Mutating an antibody Fv against the sigma factor RpoS

The target was a segment of RpoS, a bacterial RNA polymerase sigma factor that directs the general stress response. The site combined hydrophobic helical surfaces with an adjoining loop and several charged side chains. Every structure and binding effect described here was computed, and none was measured.

Target sequence: MKQSIVKWLFELNAKQREVLARRFGLLGYEAATLEDVGREIGLTRERVRQIQVEGLRPPAGNPAGSGAEHRSAIPRIRHFS

Starting Fv: VH: QVQLVQSGAEVKKPGSSVKVSCKASGGTFDDSRFSWVRQAPGQGLEWMGWIISTIDLVNYAQKFQGRVIITADESSNTAYMELNSLKSEDTAVYYCAKTTRRPGSSGRSRTLGGLDIWGQGTMVTVSS VL: DIVLTQTPLSLPVSLGDQASISCRSSQSVLDPNGNYLQHWYLQKPGQSPKLLIYKVSNRFSGVPDRFSGSGSGTDFTLKISRVEAEDLGVYFCSQTTLLPAYTFGAGTKLELK

Folding the sequences together gives this model.
């Protein structure tokens, strides 16, 4: 069974999805820095960083230990600054 | 300038696993993708998957889903590819590769879209 | 899945010849800026592949101007105006999906007659 990075991205709200796609070069975007994303979508670097953190937050109440997720496109939270 | 240096050649038996390493040197890992591409003898190139190590995001080619595990260790600037349940048709040279980010004419960072840095390759031979 | 069909698979030449390699994709991929995500790589004997042309027509750093790429939609072409000995090897057409995922053609071996 294939877990899809697309499925994960489309579970996010639209702003989170766009920020992550632009930051990491997904959905056809060129990967850009926090500053460049802010410039492109009219937000500050810090606001873009906050949105990125929110989008990378794991879902509440469901352990990450179901077998496919740690080998699939579903991300683990990392710090970015 | 970033360089990718891979672990040495391996000889494996069918049913076993191999784990190939790819160390980046001459620069810091960033938010870019580390890809793995293989080439069977006399054959073409086959993409296996990539990782973005800073957020631990992985995308696998459908053919390898369930057999390949791609990981990274940020402290050592090393990415890994593990291929399980090896068969003779997994005999190939395994490459790590990445896309670099470069400044554009307007000062914005841009990627080229292609894989512009490649490791030297690791030969994995699967034989009884 | 994207399928890339390269023609010819083998291209025997004399030094100084013009060479032309075709790549046809089963589907077109455009980025949000309207660039086709189609690339060319060269693999010389015993070496890793090297990026040659990115996004159809852009030469990678250090690539001589005798190499040119063109095309749109699903049809792409690599041309070498005058083949030199250092150009011999296998040329791979590639296309990147929006996800991304990377696809490669079967390769075209440029070799001496």
């Amino acid at each position: 069974m294939k877990q899809s990075i697309v499925k994960w991205l489309f579970e996010l709200n639209a702003k989170q999805r766009e920020v992550l796609a632009r930051r990491f070069g997904l959905l056809g975007y060129e990967a850009a820095t926090l500053e460049d994303v802010g410039r492109e979508i009219g937000l500050t670097r810090e606001r873009v960083r906050q949105i990125q953190v929110e989008g990378l937050r794991p879902p509440a109440g469901n352990p990450a230990g179901s077998g496919a997720e740690h080998r699939s496109a579903i991300p683990r939270i990392r710090h970015f600054s | 300038q970033v360089q990718l240096v891979q672990s040495g050649a391996e000889v494996k038996k069918p049913g076993s696993s191999v784990k190939v390493s790819c160390k980046a040197s001459g620069g810091t890992f960033d938010d870019s993708r580390f890809s793995w591409v293989r080439q069977a003898p006399g054959q073409g190139l086959e993409w296996m998957g990539w990782i973005i190590s800073t957020i631990d995001l992985v995308n696998y080619a459908q053919k390898f889903q369930g057999r390949v595990i791609i990981t990274a260790d940020e402290s050592s600037n090393t990415a890994y590819m593990e291929l399980n349940s090896l068969k003779s048709e997994d005999t190939a040279v395994y490459y790590c590769a990445k896309t670099t980010r470069r400044p554009g004419s307007s000062g914005r960072s841009r990627t080229l879209g292609g894989l512009d840095i490649w490791g030297q390759g690791t030969m994995v031979t699967v034989s009884s | 899945d994207i399928v890339l069909t390269q023609t010819p698979l083998s291209l025997p030449v004399s030094l100084g010849d013009q060479a032309s390699i075709s790549c046809r994709s089963s589907q077109s991929v455009l980025d949000p800026n309207g660039n086709y995500l189609q690339h060319w790589y060269l693999q010389k004997p015993g070496q890793s592949p090297k990026l040659l042309i990115y996004k159809v027509s852009n030469r990678f750093s250090g690539v001589p101007d005798r190499f040119s790429g063109s095309g749109s939609g699903t049809d792409f072409t690599l041309k070498i105006s005058r083949v030199e000995a250092e150009d011999l090897g296998v040329y791979f057409c590639s296309q990147t999906t929006l996800l991304p995922a990377y696809t490669f053609g079967a390769g075209t071996k440029l070799e001496l007659k």

Numbering runs sequentially along each chain, with no antibody scheme. Binder residues are marked VH or VL, and unmarked ones belong to the target. Each mutant was built on and compared with the reference, the best design up to that point, initially the starting Fv.

The first mutant had valine in place of VH Ile52 and tyrosine in place of VH Ile55. Both isoleucines had rested against the target's Phe24, and the latter also against Leu56. It was predicted to bind much worse. No reliable pose emerged, though shrinking one side chain and enlarging its neighbour may have spoiled a close hydrophobic fit.

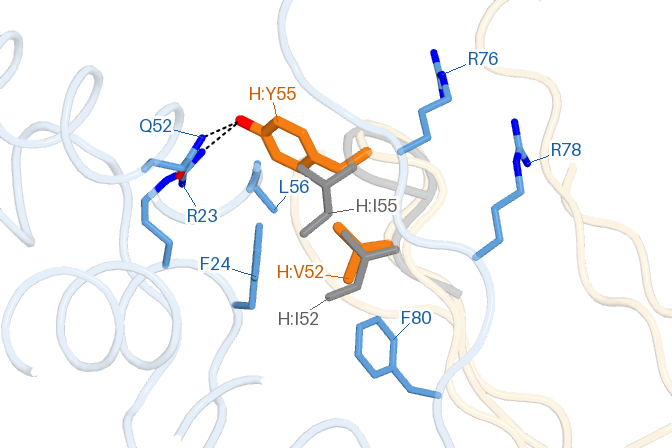
VH Ile52 to valine and VH Ile55 to tyrosine near Phe24 and Leu56, with old side chains gray, new ones orange and target residues blue. The close-ups each come from a single predicted structure, whose polar contacts are dashed; the text counts only contacts that most of the models share.

Next came phenylalanine in place of VH Ile55, on that same patch, and leucine in place of VH Arg101, which touched Ala31 and lay near the like-charged Arg23. The modelled interaction got weaker. The pose was too uncertain to show whether removing the repulsion had offered any compensation.

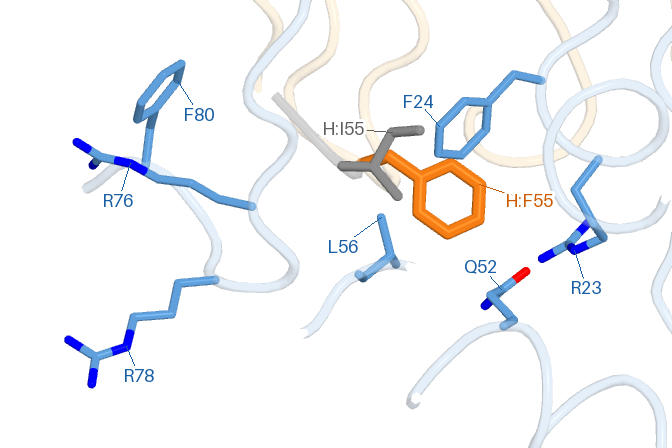
VH Ile55 to phenylalanine, near the target's Phe24 and Leu56.

Glycine in place of VH Asp31 was paired with arginine in place of VL Pro32. The aspartate had formed a salt bridge with Arg23 and touched Phe24, while the proline lay against Gly28 and Tyr29. This was expected to hurt. The arginine kept the proline's contacts and hydrogen-bonded to the Leu27 backbone, but glycine could not pair with Arg23, and CDR-H3 lost its hold on Asp36. Those losses probably outweighed the gain.

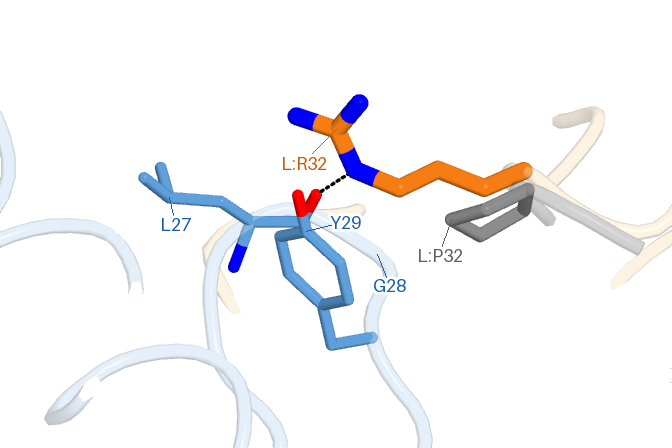
VL Pro32 to arginine, beside the target's Leu27, Gly28 and Tyr29.

Another mutant carried methionine in place of VH Trp50, alanine in place of VL Lys55 and lysine in place of VL Pro100. The tryptophan had covered Ile5 and Leu26, the original lysine paired with Glu30, and the proline grazed Gly25 and Leu26. Predicted binding diminished sharply. No dependable pose was found, but losing both a broad ring and a salt bridge was a plausible cause.

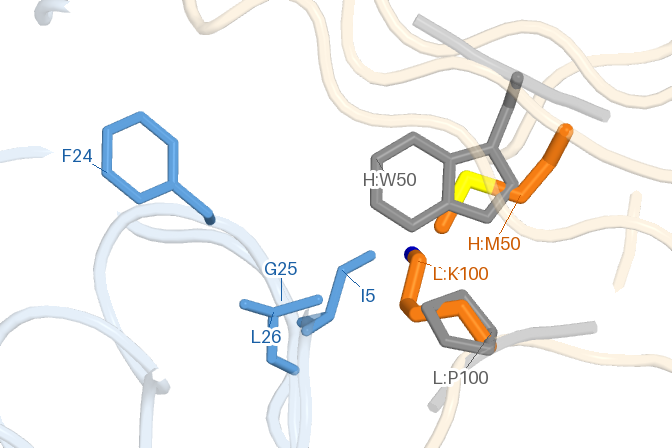
VH Trp50 to methionine and VL Pro100 to lysine, with the target's Ile5, Gly25 and Leu26.

Asparagine went in place of VH Leu57, which contacted Ile5 and Trp8. Alanine went in place of both VH Val58, which had no lasting contact, and VL Pro32, beside Gly28 and Tyr29. The mutant was expected to be a much weaker binder. Its placement was unresolved, although a polar amide would probably suit Ile5 and Trp8 poorly.

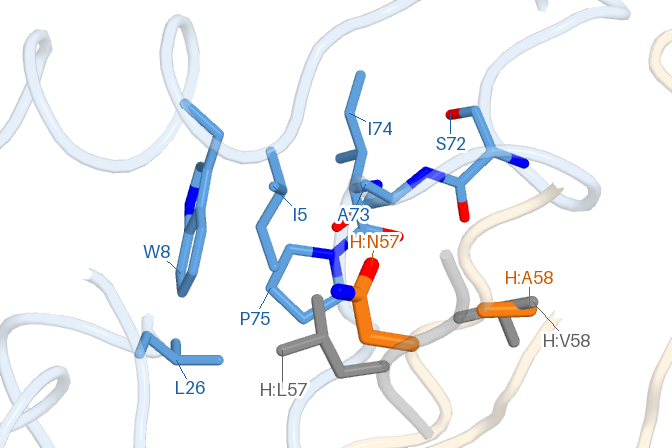
VH Leu57 to asparagine and VH Val58 to alanine, laid onto the reference pose near the target's Ile5 and Trp8.

The following mutant had leucine in place of VH Arg33, valine in place of VH Trp50 and leucine in place of the non-contacting VH Val58. The arginine had hydrogen-bonded to the Phe24 and Gly25 backbone, and the tryptophan met Ile5 and Leu26. The modelled interaction got far weaker, with no trustworthy pose. Leucine's side chain cannot donate hydrogen bonds, and valine offers little surface, so either loss could have mattered.

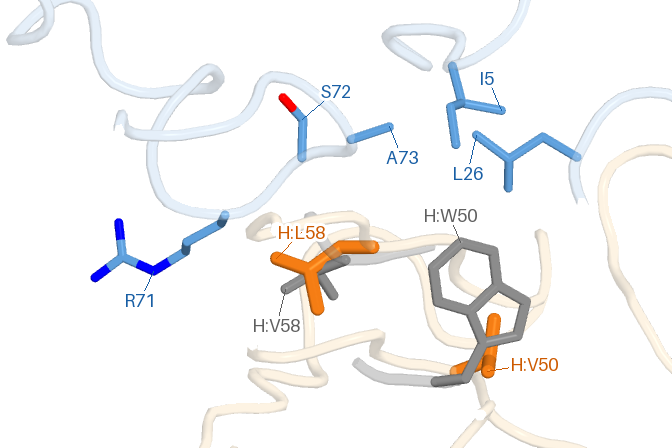
VH Trp50 to valine and VH Val58 to leucine, laid onto the reference pose near the target's Ile5 and Leu26.

Leucine in place of VH Arg101, near Arg23 and Ala31, was then combined with serine in place of VL Leu98, which held Leu27 and Gly28 through packing and backbone hydrogen bonds. The pair was predicted to bind worse. Both new residues only skimmed the target, and the backbone bonds disappeared. The leucine side chain at VL 98 may have been keeping the two backbones aligned.

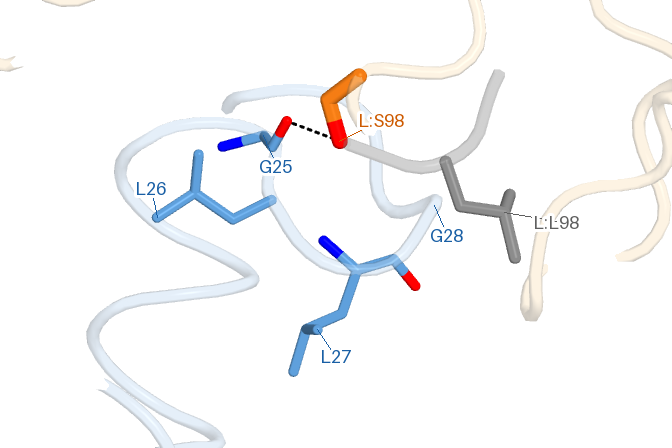
VL Leu98 to serine, with the old binder laid onto the new pose beside the target's Gly25 through Gly28.

Tyrosine in place of VH Arg102 and asparagine in place of VH Gly113 changed two CDR-H3 positions that lacked consistent target contact. These mutations were predicted to boost binding, and the mutant became the reference. The tyrosine stayed clear of the target, while the asparagine brushed Gly25, Gly28 and Tyr29. VH Thr111 gained a backbone hydrogen bond with Ala31, and VL Asp31 no longer crowded the like-charged Glu30. The benefit may therefore have come indirectly, from better-seated loops.

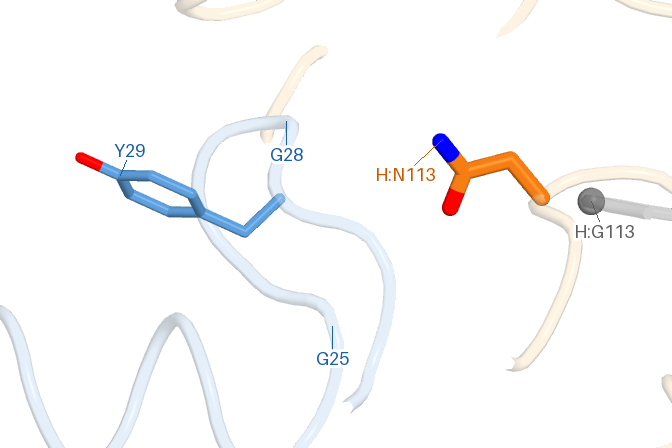
VH Gly113 to asparagine, near the target's Gly25, Gly28 and Tyr29.

That reference received valine in place of VH Trp50, threonine in place of VH Arg101 and alanine in place of VH Thr111. The old residues had, respectively, covered Ile5 and Leu26, faced Arg23, and both touched and backbone-bonded Ala31. The mutant was predicted to bind far worse. Alanine preserved the backbone bond, but the valine and new threonine made no lasting contact, and VH Leu57 left Trp8. Losing the large ring probably loosened the hydrophobic cluster.

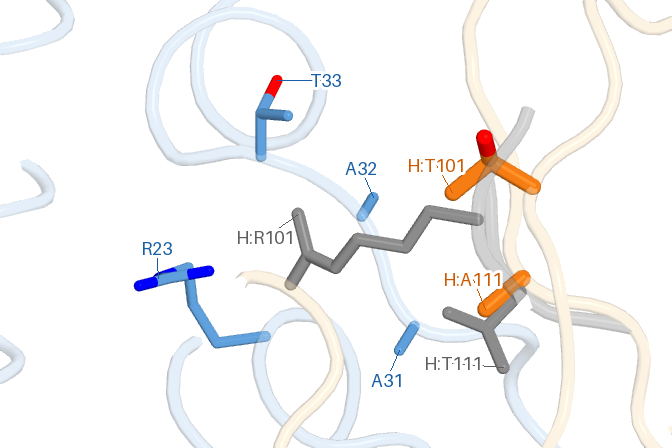
VH Arg101 to threonine and VH Thr111 to alanine, with the target's Arg23, Ala31 and Thr33.

The next mutant put leucine in place of VH Ile55, lysine in place of VH Arg110 and valine in place of VH Asn113. The isoleucine had met Phe24 and Leu56, the arginine now paired with Glu40, and the asparagine grazed the target loop. It was expected to be a weaker binder. The pose shifted, and although leucine kept both partners, lysine lay against Glu30 without a salt bridge and valine lost contact. The backbone bond to Ala31 also went, suggesting a displaced CDR-H3.

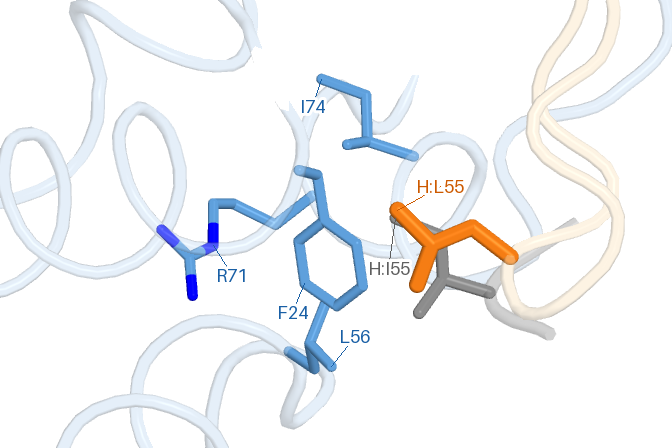
VH Ile55 to leucine, beside the target's Phe24 and Leu56.

Leucine in place of VH Ile55, on Phe24 and Leu56, returned with threonine in place of both VH Asp56 and VL Leu98. The aspartate had only skimmed Arg71, Pro75 and Arg76, whereas VL Leu98 gripped Leu27 and Gly28. The set was expected to hurt considerably. No credible pose resulted, though threonine, like serine, may have been too small and polar at VL 98.

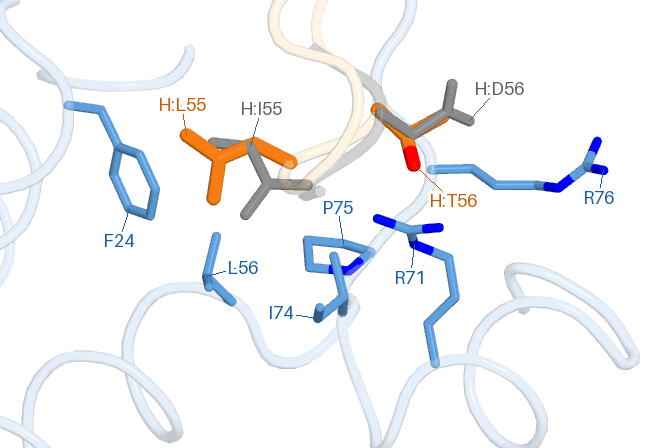
VH Ile55 to leucine and VH Asp56 to threonine, laid onto the reference pose near the target's Phe24, Leu56 and Arg76.

Glycine in place of VH Asp56 came with threonine in place of VH Val58 and glycine in place of VH Thr99. Only the aspartate had reached the target, lightly, around Arg76. The modelled interaction got stronger, and this mutant became the reference. The glycines made no regular contact and the threonine just reached Ile5, but VH Tyr102 now lay against Glu30 and hydrogen-bonded to it, with VH Arg110 alongside. Glycine's flexibility may have let the loops settle, though no single mutation could be credited.

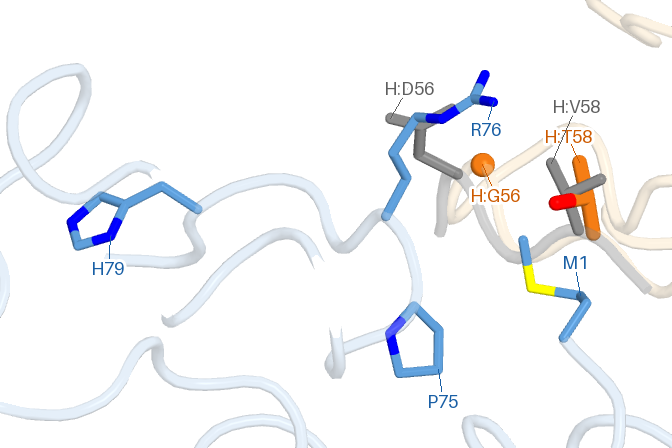
VH Asp56 to glycine and VH Val58 to threonine, near the target's Met1, Pro75 and Arg76.

Threonine in place of VH Ser109, whose backbone hydrogen-bonded to Asp36, was tested with alanine in place of VL Pro100, which brushed Gly25. The mutations were predicted to diminish binding. Alanine kept its light contact, but threonine lost the bond, perhaps because its branching altered the backbone. VH Leu57 also left Leu26, and VL Leu98 stopped packing against Gly28.

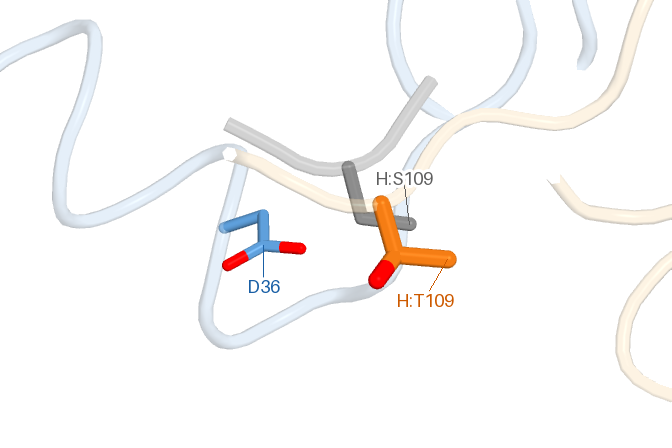
VH Ser109 to threonine, next to the target's Asp36.

A further mutant had methionine in place of VH Ile52, serine in place of VL Asp31 and asparagine in place of VL Leu98. The isoleucine had touched Phe24, the aspartate Gly28, and the leucine Leu27 and Gly28. It was expected to be a far weaker binder. In a shifted pose, methionine kept Phe24, serine only grazed Gly28, and asparagine turned to Leu26 and the Gly25 backbone. That apparently did not make up for the lost bonds to Leu27, Gly28 and Asp36.

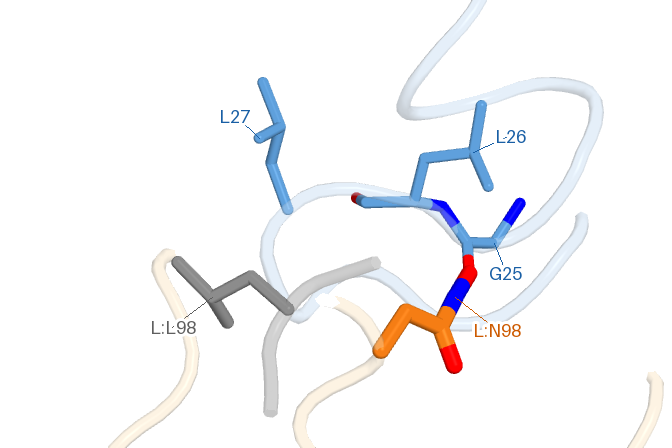
VL Leu98 to asparagine, with the old binder laid onto the new pose beside the target's Gly25, Leu26 and Leu27.

Leucine in place of VH Ile52, against Phe24, was joined by aspartate in place of the non-contacting VH Gly56 and serine in place of VH Tyr102, the partner of Glu30. The modelled interaction weakened. Leucine kept Phe24 and aspartate formed a salt bridge with Arg76, but serine scarcely reached Glu30, and packing against Leu26 and Gly28 thinned. The peripheral charge pair seemed worth less than those contacts.

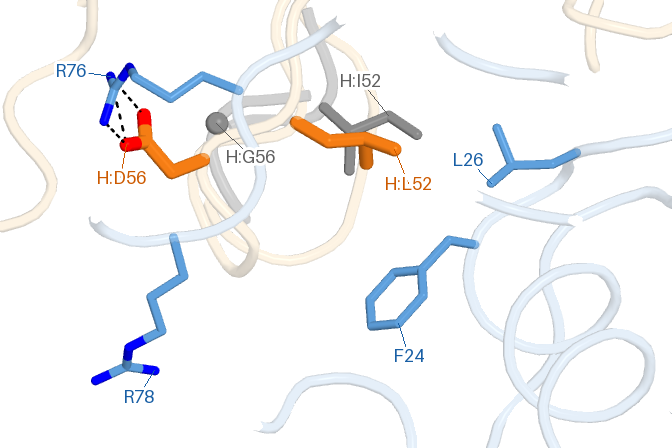
VH Ile52 to leucine and VH Gly56 to aspartate, with the target's Phe24 and Arg76.

Isoleucine in place of VH Thr54 accompanied histidine in place of VL Leu99 and alanine in place of VL Pro100. The threonine had skimmed Phe24 and the proline Gly25, while the leucine rested on Lys2 and Ile5. This mutant was predicted to bind worse. Isoleucine met Phe24 more fully and alanine stayed marginal, but histidine moved to Val6 and VL Leu98 lost Gly28. The ring may have pushed CDR-L3 out of position.

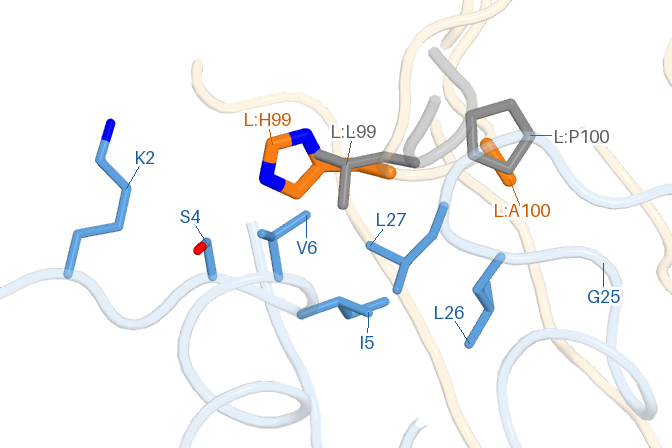
VL Leu99 to histidine and VL Pro100 to alanine, near the target's Lys2, Ile5, Val6 and Gly25.

Tryptophan in place of VH Ile55 was combined with tyrosine in place of both VH Gly56 and VL Leu99. The isoleucine had met Phe24 and Leu56, the glycine nothing consistently, and the leucine Lys2 and Ile5. Predicted binding fell steeply. Tryptophan kept its partners and added Gln52, and the VH tyrosine grazed Arg78. The VL tyrosine moved to Val6, as histidine had, and VL Leu98 lost its backbone bonds, suggesting again that a ring fitted poorly at VL 99.

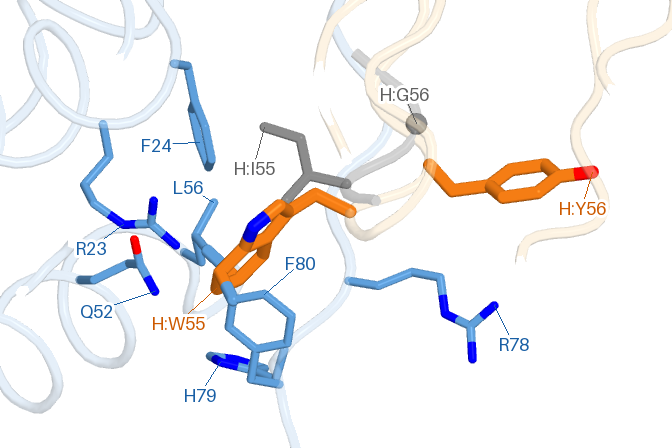
VH Ile55 to tryptophan and VH Gly56 to tyrosine, near the target's Phe24, Gln52, Leu56 and Arg78.

The best design overall was the last reference, carrying VH Gly56, Thr58, Gly99, Tyr102 and Asn113. It was predicted to bind far better than the starting Fv, with moderate confidence in its modelled interface.

Final Fv: VH: QVQLVQSGAEVKKPGSSVKVSCKASGGTFDDSRFSWVRQAPGQGLEWMGWIISTIGLTNYAQKFQGRVIITADESSNTAYMELNSLKSEDTAVYYCAKGTRYPGSSGRSRTLNGLDIWGQGTMVTVSS VL: DIVLTQTPLSLPVSLGDQASISCRSSQSVLDPNGNYLQHWYLQKPGQSPKLLIYKVSNRFSGVPDRFSGSGSGTDFTLKISRVEAEDLGVYFCSQTTLLPAYTFGAGTKLELK

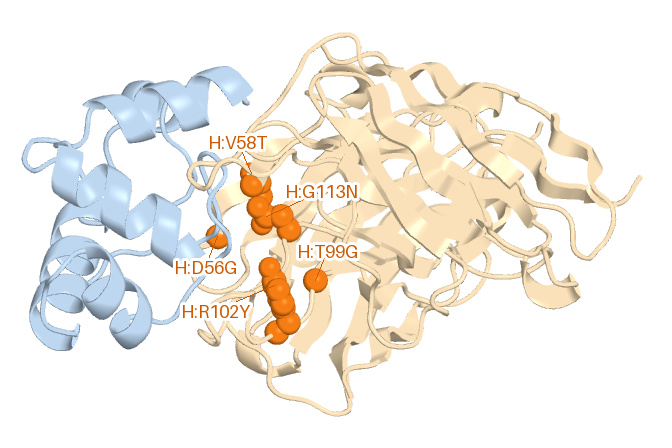
The final complex, with the target pale blue, the binder pale orange and side chains that differ from the start as orange spheres.

The predictions favored close hydrophobic cover of the target's Ile5, Trp8, Phe24, Leu26 and Leu56, supplied by a large aromatic at VH 50, isoleucines at VH 52 and 55, and leucines at VH 57 and VL 99. Along the target loop they favored backbone hydrogen bonds: VH Arg33 to Phe24 and Gly25, VL Leu98 to Leu27 and Gly28, VH Asn113 to Tyr29, and VH Thr111 to Ala31. Charged target residues were met by VH Asp31 at Arg23, by VH Tyr102 and VL Lys55 at Glu30, and by VH Arg110 at Asp36 and Glu40, with the VH Ser109 backbone also holding Asp36.

Because mutations always came in groups, the lessons for individual positions remained inferences. The predictions favored glycine at VH 56, even at the cost of a possible salt bridge to Arg76. They went against designs that shrank VH Trp50, replaced either isoleucine, put a small polar residue at VL 98, or placed a ring at VL 99.